The target is the conjugal transfer protein TraB from Actinomycetes.

Target sequence: MSSDLVPRPAAAAPAPADGDNRYKAVQNKLRRLGTAMDDATLELESLRRSMQANATRTENVARDIENAGLDGTFVEVTNLVSVALGGAAVQVRRLYDAAQETADLTHETTSTHSQLYGALDDIRSGRREKTPRPGFFNR

Starting antibody Fv, numbered sequentially along each chain: VH: QVQLVQSGAEVKKPGASVKVSCKASGYTFITYYMHWVRQAPGQGLEWMGRIMPYDGDTKYAPRLQDRVTMTRDTSTSTVYMELSSLRSEDTAVYYCARLNSTDRAYWGQGTTVTVSS VL: DVVMTQSPLSLPVTLGQPASISCKSSQSLLDYKYTNYLNWFQQRPGQSPRRLIYWGDERASGVPDRFSGSGSGTDFTLKISRVEAEDVGVYYCMQDLDDRLTFGQGTRLEIK

The predicted pose of the binder on its target:
């Protein structure tokens, strides 16, 4: 099973032993994705807070330089660094927002898959359908 | 299926404290800020503060900072808002809300706190 | 703190006609030229508030397309292209530029 045009290698066997196993595998992958996005959200928020704190500390340094009577050029450059750190914090916030939206969508997808596929799995369990299936599950 | 369920209505005397709970379900509790917003009768919305359940970090509205405390219990997925030294102007409906989303906001059902003699 | 000022505070409107609500902030909500941190909420009588718009102009999921947001920096507008009976309620702008949120005073929309 070689290589793969996409980064997902040989997880490729199209049919597990039965549909119940495939349903559970999809549910488990969705849960793992949701957890990964939740973890990413926490890391991005921690980074955003750190960058904002550093912007504030840099602003305080600029004030200390001014109060010490040092050249105004040092004050100006230090304030530019503070603004750059604030701008970086905004970019991290946008990533945080995107990660939260992805987590919400993943949880909604997990719920929809369970509602839709669980009903079909109940029907299959009562009837014992053949495994190869048409495009019935294509969405 | 996100749900925020708040504790029941409270009647308090001036000078007392009130503690309102908000139990979250349907999402990963620790990864989202929880906000508290109140609304006095016939008045607009007033933000009180927020807490990050992961680490308990809080920020409060300056008007309330010396009287409000927000805490959480991660084992029960519950946040708490305690307001001390109650005054008649603290009579309001108190909401918990998950607001820092790029999409739909989620609000609790509200908790009526009445402060009267 | 960022002060949010809405106008008008009372807005009687004939059914089927457009409505427009203004929100002004005491400082720019456009952070580093990227995002306007301005939201619009609707509160129907007896209900919790519902988000309509985020980022100044992005419609939240499930919000009808007759609602639109516009503006940037300090001046923002919520428009309803054709007011329906279900639109009765109070509309709030809210900024989330930093860790502290502030709401406008609210605009009560009523049918004439």
């Amino acid at each position: 099973m070689s290589s793969d045009l996409v980064p997902r290698p040989a997880a490729a066997a199209p049919a597990p032993a039965d549909g119940d196993n495939r349903y559970k595998a999809v549910q488990n992958k969705l849960r793992r994705l949701g957890t990964a996005m939740d973890d990413a959200t926490l890391e991005l928020e921690s980074l955003r807070r750190s960058m904002q704190a550093n912007a504030t500390r840099t602003e305080n340094v600029a004030r200390d330089i001014e109060n010490a009577g040092l050249d105004g050029t040092f004050v100006e450059v230090t304030n530019l660094v503070s603004v750059a750190l604030g701008g970086a914090a905004v970019q991290v916030r946008r990533l945080y927002d995107a990660a939260q939206e992805t987590a919400d969508l993943t949880h909604e997808t997990t719920s929809t898959h369970s509602q839709l596929y669980g009903a079909l799995d109940d029907i299959r369990s009562g009837r014992r359908e053949k495994t190869p299936r048409p495009g019935f599950f294509n969405r | 299926q996100v749900q925020l369920v708040q504790s029941g209505a409270e009647v308090k005397k001036p000078g007392a404290s009130v503690k309102v709970s908000c139990k979250a379900s349907g999402y990963t509790f620790i990864t989202y800020y929880m906000h508290w917003v109140r609304q006095a009768p016939g008045q607009g919305l007033e933000w009180m503060g927020r807490i990050m359940p992961y680490d308990g970090d809080t920020k409060y509205a300056p008007r309330l900072q010396d009287r409000v405390t927000m805490t959480r219990d991660t084992s029960t997925s519950t946040v708490y808002m305690e307001l001390s030294s109650l005054r008649s102007e603290d009579t309001a409906v108190y909401y918990c809300a998950r607001l820092n989303s790029t999409d739909r906001a989620y609000w609790g059902q509200g908790t009526t706190v009445t402060v009267s003699s | 703190d960022v002060v949010m000022t809405q106008s008008p505070l009372s807005l009687p409107v004939t059914l089927g006609q457009p409505a427009s609500i203004s929100c002004k902030s005491s400082q720019s909500l456009l952070d580093y030229k990227y995002t306007n941190y301005l939201n619009w909420f609707q509160q129907r009588p007896g209900q919790s508030p519902r988000r309509l718009i985020y980022w100044g102009d992005e419609r939240a999921s499930g919000v009808p397309d007759r609602f639109s947001g516009s503006g940037s920096g300090t001046d923002f507008t919520l428009k309803i292209s054709r007011v329906e009976a279900e639109d009765v309620g109070v509309y709030y702008c809210m900024q989330d530029l930093d860790d502290r949120l502030t709401f406008g005073q609210g605009t009560r929309l009523e049918i004439k």

All structures and binding outcomes here are computational predictions, and none has been measured.

## Step 1: heavy 52

The replacement is M to F at heavy position 52, where methionine only grazes target E45 and R49. Predicted affinity increases, and this design becomes the incumbent. The phenylalanine lies against target L42 and E45. A less flexible hydrophobic side chain may suit this helical surface better than methionine.

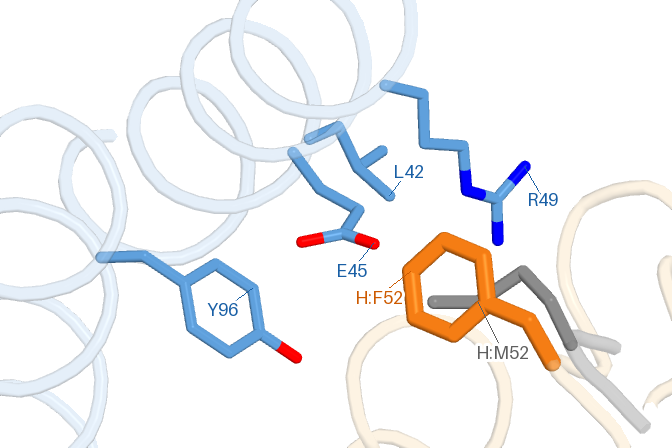
Heavy M to F at position 52 beside target L42, E45, R49 and Y96, with the old side chain gray, the new one orange and target residues blue. Here and below, any dashes link polar atoms that lie close in one sampled model; the text goes by what most predictions agree on, which may be fewer bonds.

## Step 2: heavy 32 and 52

This step combines Y to H at heavy position 32 with F to L at heavy position 52. The tyrosine touches target Q100 and hydrogen-bonds to D104, while the phenylalanine covers target L42 and E45. The pair scores about level with the incumbent, which stays. Histidine keeps only target Q100, and leucine just brushes target E45 and R49. The thinner contacts do not explain the tie.

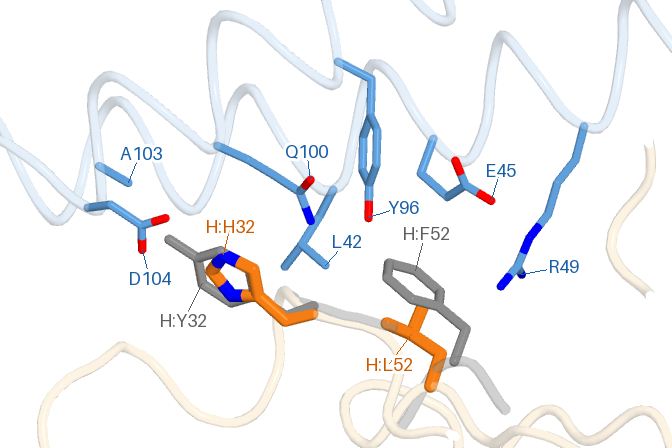
Heavy Y to H at 32 and F to L at 52, with target L42, E45, R49, Q100 and D104.

## Step 3: heavy 54

Y to W at heavy position 54 replaces a ring resting on target L42. Predicted affinity is essentially unchanged, so the tyrosine stays. Tryptophan meets the same leucine, and its extra surface apparently finds nothing more to cover.

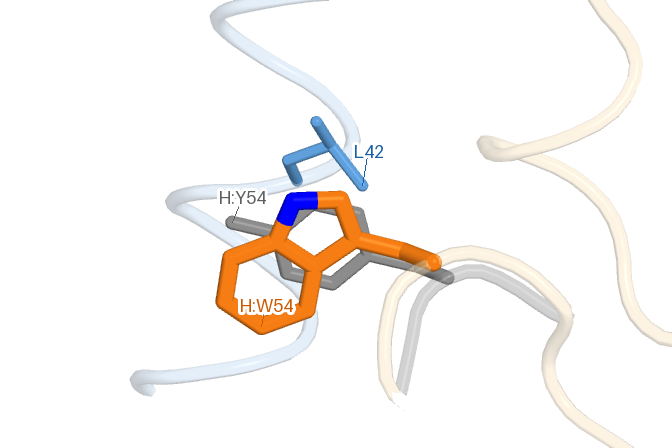
Heavy Y to W at 54, next to target L42.

## Step 4: heavy 33 and 54

Y to W at heavy position 33 comes with Y to H at heavy position 54. Heavy Y33 hydrogen-bonds to target E45 and R49, and heavy Y54 touches target L42. Together they are predicted to boost binding, and both enter the incumbent. Tryptophan keeps a hydrogen bond to target E45 and lies along both E45 and R49, while histidine stays on target L42. The broad indole may suit those long charged side chains, but neither replacement can be credited alone.

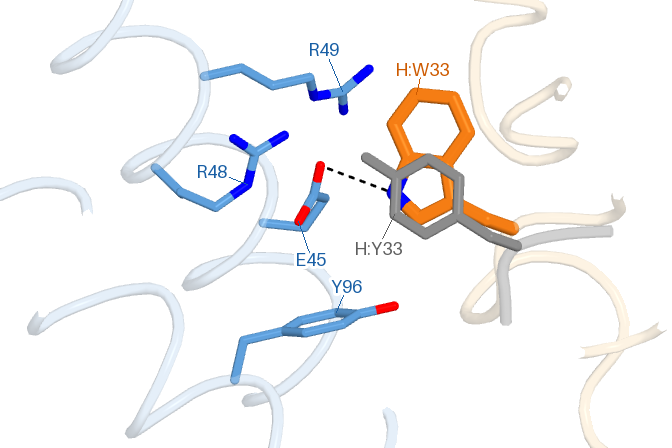
Heavy Y to W at 33, among target E45, R48, R49 and Y96.

## Step 5: heavy 55

The replacement is D to A at heavy position 55, where aspartate forms a salt bridge with target R49. Predicted affinity decreases sharply, and the incumbent stands. Alanine has no stable partner, and heavy W33 and F52 also lose contact with target R49. The aspartate probably both pairs with the arginine and holds it against the rings.

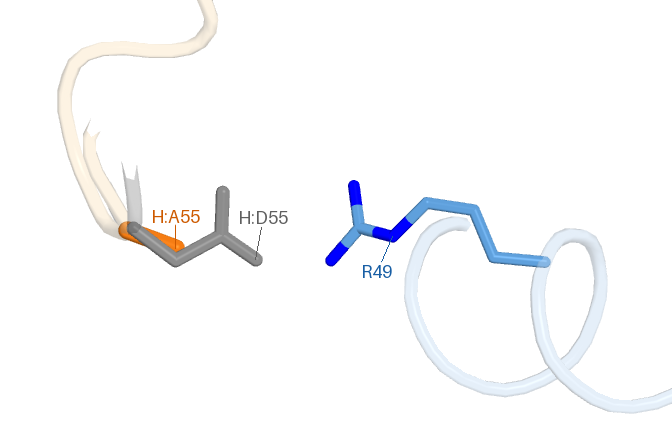
Heavy D to A at 55, with target R49.

## Step 6: heavy 33 and light 37

W to Y at heavy position 33 is paired with Y to F at light position 37. The tryptophan contacts target E45 and R49, and the light-chain tyrosine leans on target R93. This design scores below the incumbent and is dropped. Heavy Y33 hydrogen-bonds to target E45 and R49 but no longer lies along the arginine; light F37 touches target V90 and R93. Either the smaller heavy-chain ring or the missing light-chain hydroxyl could be responsible.

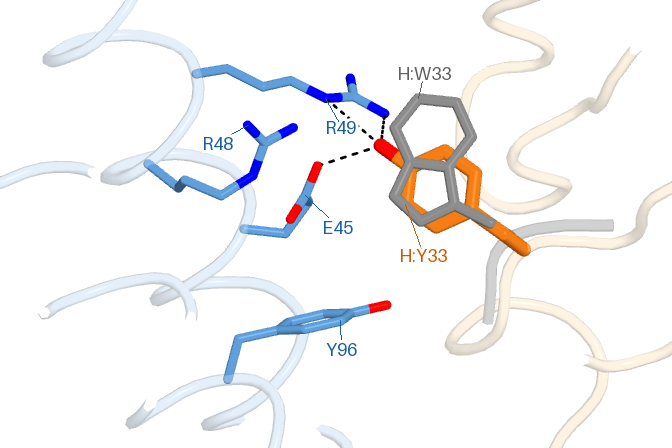
Heavy W to Y at 33, near target E45, R48, R49 and Y96.

## Step 7: heavy 33 and light 32

The replacements are W to K at heavy position 33 and Y to S at light position 32. The tryptophan sits on target E45 and R49, the tyrosine on target G86, G87 and V90. The combination is expected to hurt binding and is not kept. Lysine makes a salt bridge with target E45 but approaches the positive R48, and serine hydrogen-bonds to target Q91. These polar links seem not to repay the loss of two aromatic surfaces.

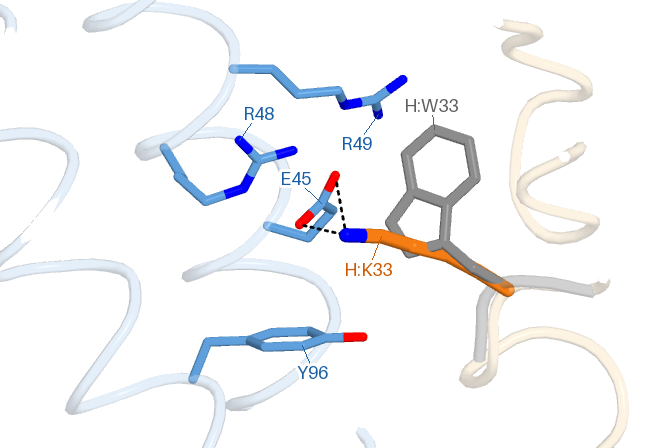
Heavy W to K at 33, with target E45, R48, R49 and Y96.

## Step 8: heavy 100

N to F at heavy position 100 replaces a hydrogen-bond partner of target D104. Predicted affinity decreases, so asparagine remains. The phenylalanine only skims target Q100, and links from heavy S101 to target R93 and from heavy R104 to target E101 disappear. A bulky nonpolar ring likely unsettles this polar part of the loop.

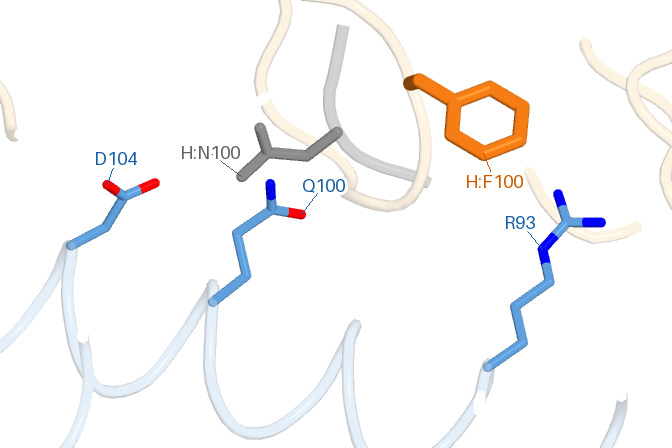
Heavy N to F at 100, near target R93, Q100 and D104.

## Step 9: light 34 and 35

Y to L at light position 34 accompanies T to L at light position 35. The tyrosine touches target Q91, and the threonine hydrogen-bonds to target R94. Predicted binding hardly moves, and the incumbent is retained. Light L34 finds no lasting contact, and light L35 scarcely reaches target R94, suggesting that the original contacts contribute little.

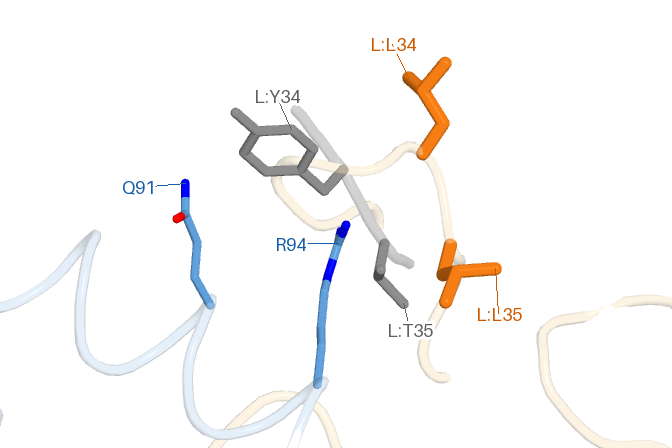
Light Y to L at 34 and T to L at 35, with target Q91 and R94.

## Step 10: heavy 55 and light 34

This step makes D to L at heavy position 55 and Y to D at light position 34. The outgoing aspartate pairs with target R49, and the tyrosine meets target Q91. The result scores far below the incumbent and is discarded. Leucine makes only glancing contact with target R49, and light D34 has no consistent partner. Losing the salt bridge is the likely main cause, as in step 5, though the light-chain replacement may contribute.

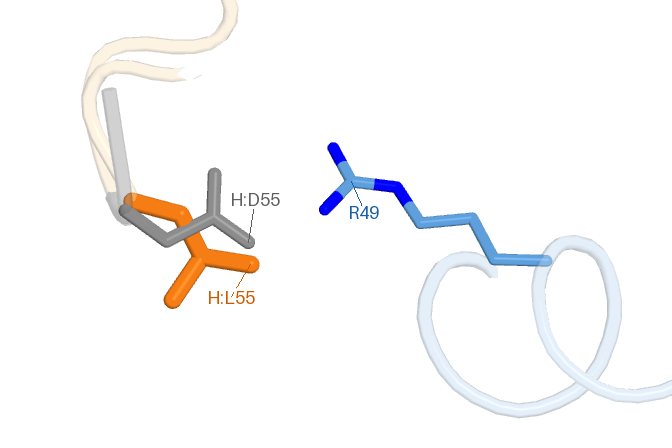
Heavy D to L at 55, beside target R49.

## Step 11: heavy 33

W to E at heavy position 33 replaces the indole that hydrogen-bonds to target E45 and lies along R49. It is predicted to diminish binding greatly, so tryptophan stays. The glutamate puts a negative charge close to target E45, and repulsion probably compounds the loss of the ring.

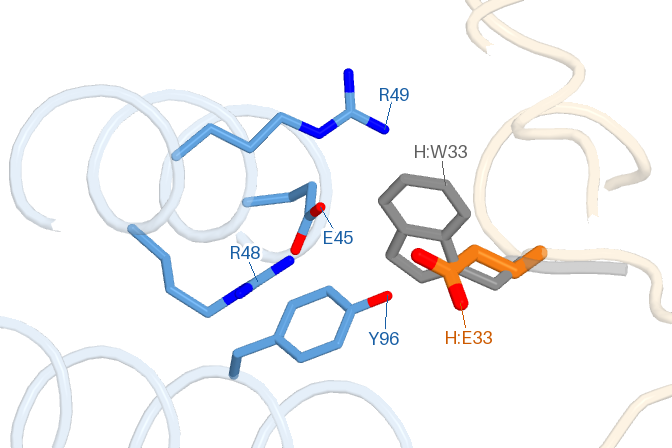
Heavy W to E at 33, among target E45, R48, R49 and Y96.

## Step 12: heavy 31

The replacement is T to S at heavy position 31. Threonine nestles against target D38, T41 and L42, and its backbone hydrogen-bonds to target Y96. Predicted affinity decreases, leaving the incumbent in place. Serine makes only a hydrogen bond to the backbone of target D38, while heavy Y32 trades its bond to target D104 for one to D38. The threonine methyl group may help seat this loop.

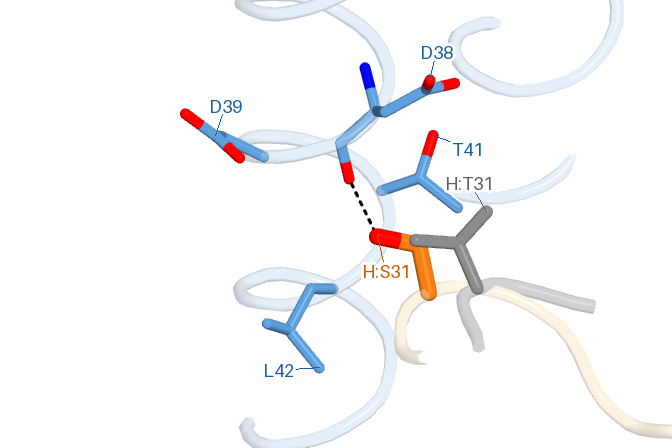
Heavy T to S at 31, with target D38, D39, T41 and L42.

## Step 13: heavy 31 and light 31

T to S at heavy position 31 now comes with D to F at light position 31. The threonine contacts target D38, T41, L42 and Y96, and the aspartate touches target V90. The pair is expected to hurt binding substantially and is set aside. Serine touches target D38 and L42, phenylalanine stays on target V90, and heavy Y32 and R104 lose polar links to target D104. The drop exceeds that for serine alone, suggesting an added cost from the light-chain replacement, perhaps because it removes an acid near target R93 and R94.

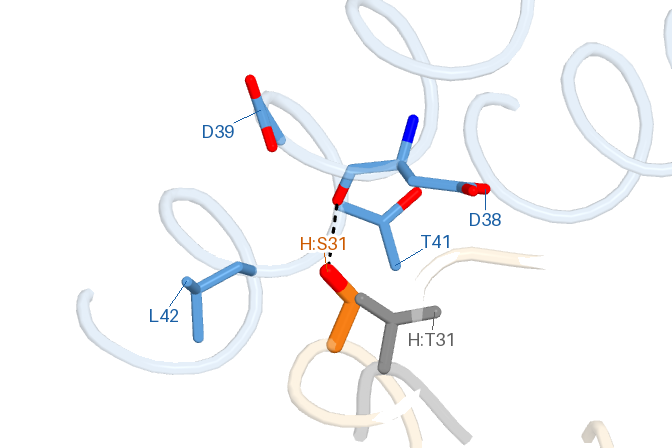
Heavy T to S at 31, beside target D38, D39, T41 and L42.

## Step 14: heavy 32 and 102

Y to H at heavy position 32 is combined with T to G at heavy position 102. The tyrosine contacts target Q100 and D104, and the threonine rests on target D97. This design scores above the incumbent and takes its place. Histidine touches target Q100 and hydrogen-bonds to D104, while glycine has no persistent contact. Heavy N100 gains a hydrogen bond to target Q100, heavy T28 gains one to target H107, and heavy D103 no longer sits near the like-charged target E101. Glycine may let the loop settle differently, but neither replacement is tested alone.

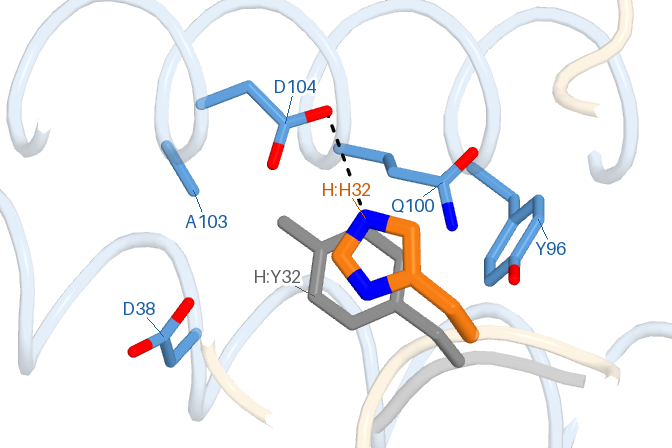
Heavy Y to H at 32, near target D38, Y96, Q100 and D104.

## Step 15: heavy 101

S to R at heavy position 101 replaces a hydrogen-bond partner of target D97. Predicted affinity holds about steady, and serine is retained. Arginine forms a salt bridge with target D97 but also presses against the positive R93, so attraction and repulsion plausibly cancel.

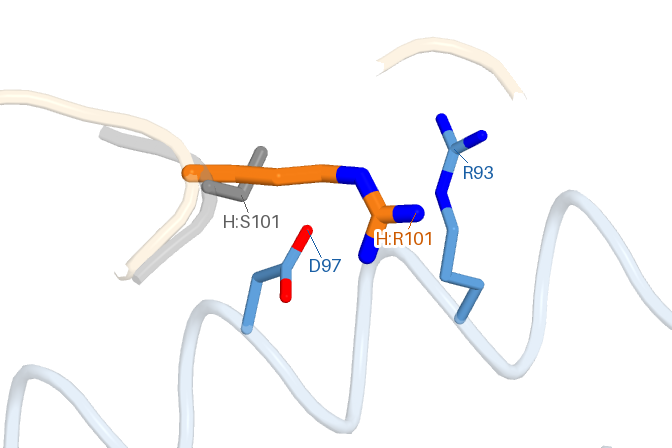
Heavy S to R at 101, with target R93 and D97.

## Step 16: heavy 28 and light 37

T to S at heavy position 28 comes with Y to F at light position 37. The threonine lies against target D38 and hydrogen-bonds to it and to H107; the tyrosine touches target R93. The pair is predicted to diminish binding and is not adopted. Serine keeps only the bond to target D38, and phenylalanine still meets target R93. The lost threonine contacts may matter, but light F37 also features in the decline at step 6, so the cause is unresolved.

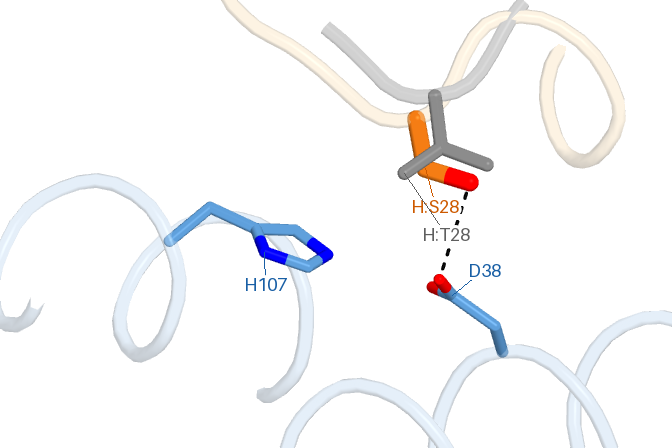
Heavy T to S at 28, beside target D38 and H107.

## The resulting design

The best design is the incumbent from step 14, which scores far above the start and has a confidently predicted interface. It carries heavy H32, W33, F52, H54 and G102, with the light chain unchanged.

Final sequence: VH: QVQLVQSGAEVKKPGASVKVSCKASGYTFITHWMHWVRQAPGQGLEWMGRIFPHDGDTKYAPRLQDRVTMTRDTSTSTVYMELSSLRSEDTAVYYCARLNSGDRAYWGQGTTVTVSS VL: DVVMTQSPLSLPVTLGQPASISCKSSQSLLDYKYTNYLNWFQQRPGQSPRRLIYWGDERASGVPDRFSGSGSGTDFTLKISRVEAEDVGVYYCMQDLDDRLTFGQGTRLEIK

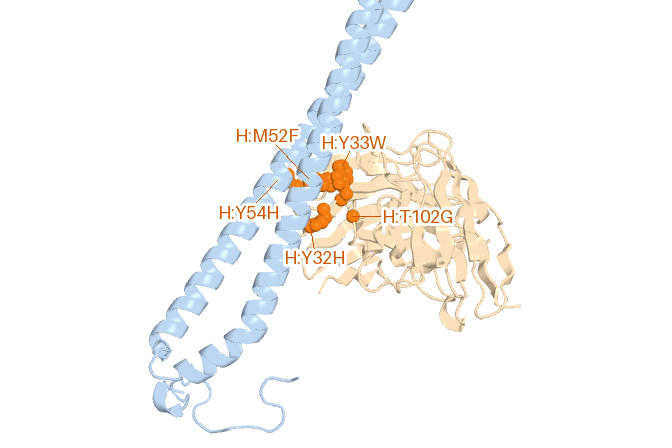
The final complex, with the target pale blue, the binder pale orange and side chains that differ from the start as orange spheres.

## What the target wants

The predictions favor an acid at heavy 55 to pair with target R49, alongside heavy W33 and F52 covering target L42, E45 and R49. Evidence for the acid is strong, whereas leucine at heavy 52 is tolerated in one pairing and heavy 54 accepts several rings. They also favor threonine at heavy 31 against target D38 and L42, and a polar side chain such as asparagine at heavy 100 facing target Q100 and D104. Heavy H32 and G102 are favored as a pair.

In the model, heavy R98 and R104 form salt bridges to the acidic patch around target D104, and light D99 pairs with target R48, although none of these is varied. Light 34 and 35 appear tolerant.

The predictions argue against removing the heavy 55 charge, placing an acid at heavy 33, trimming heavy T31 or putting a bulky nonpolar ring at heavy 100. Paired replacements suggest, less firmly, keeping heavy T28 and light D31, Y32 and Y37. Because acids and arginines lie side by side on these target helices, a new salt bridge is not expected to help when it also brings like charges together.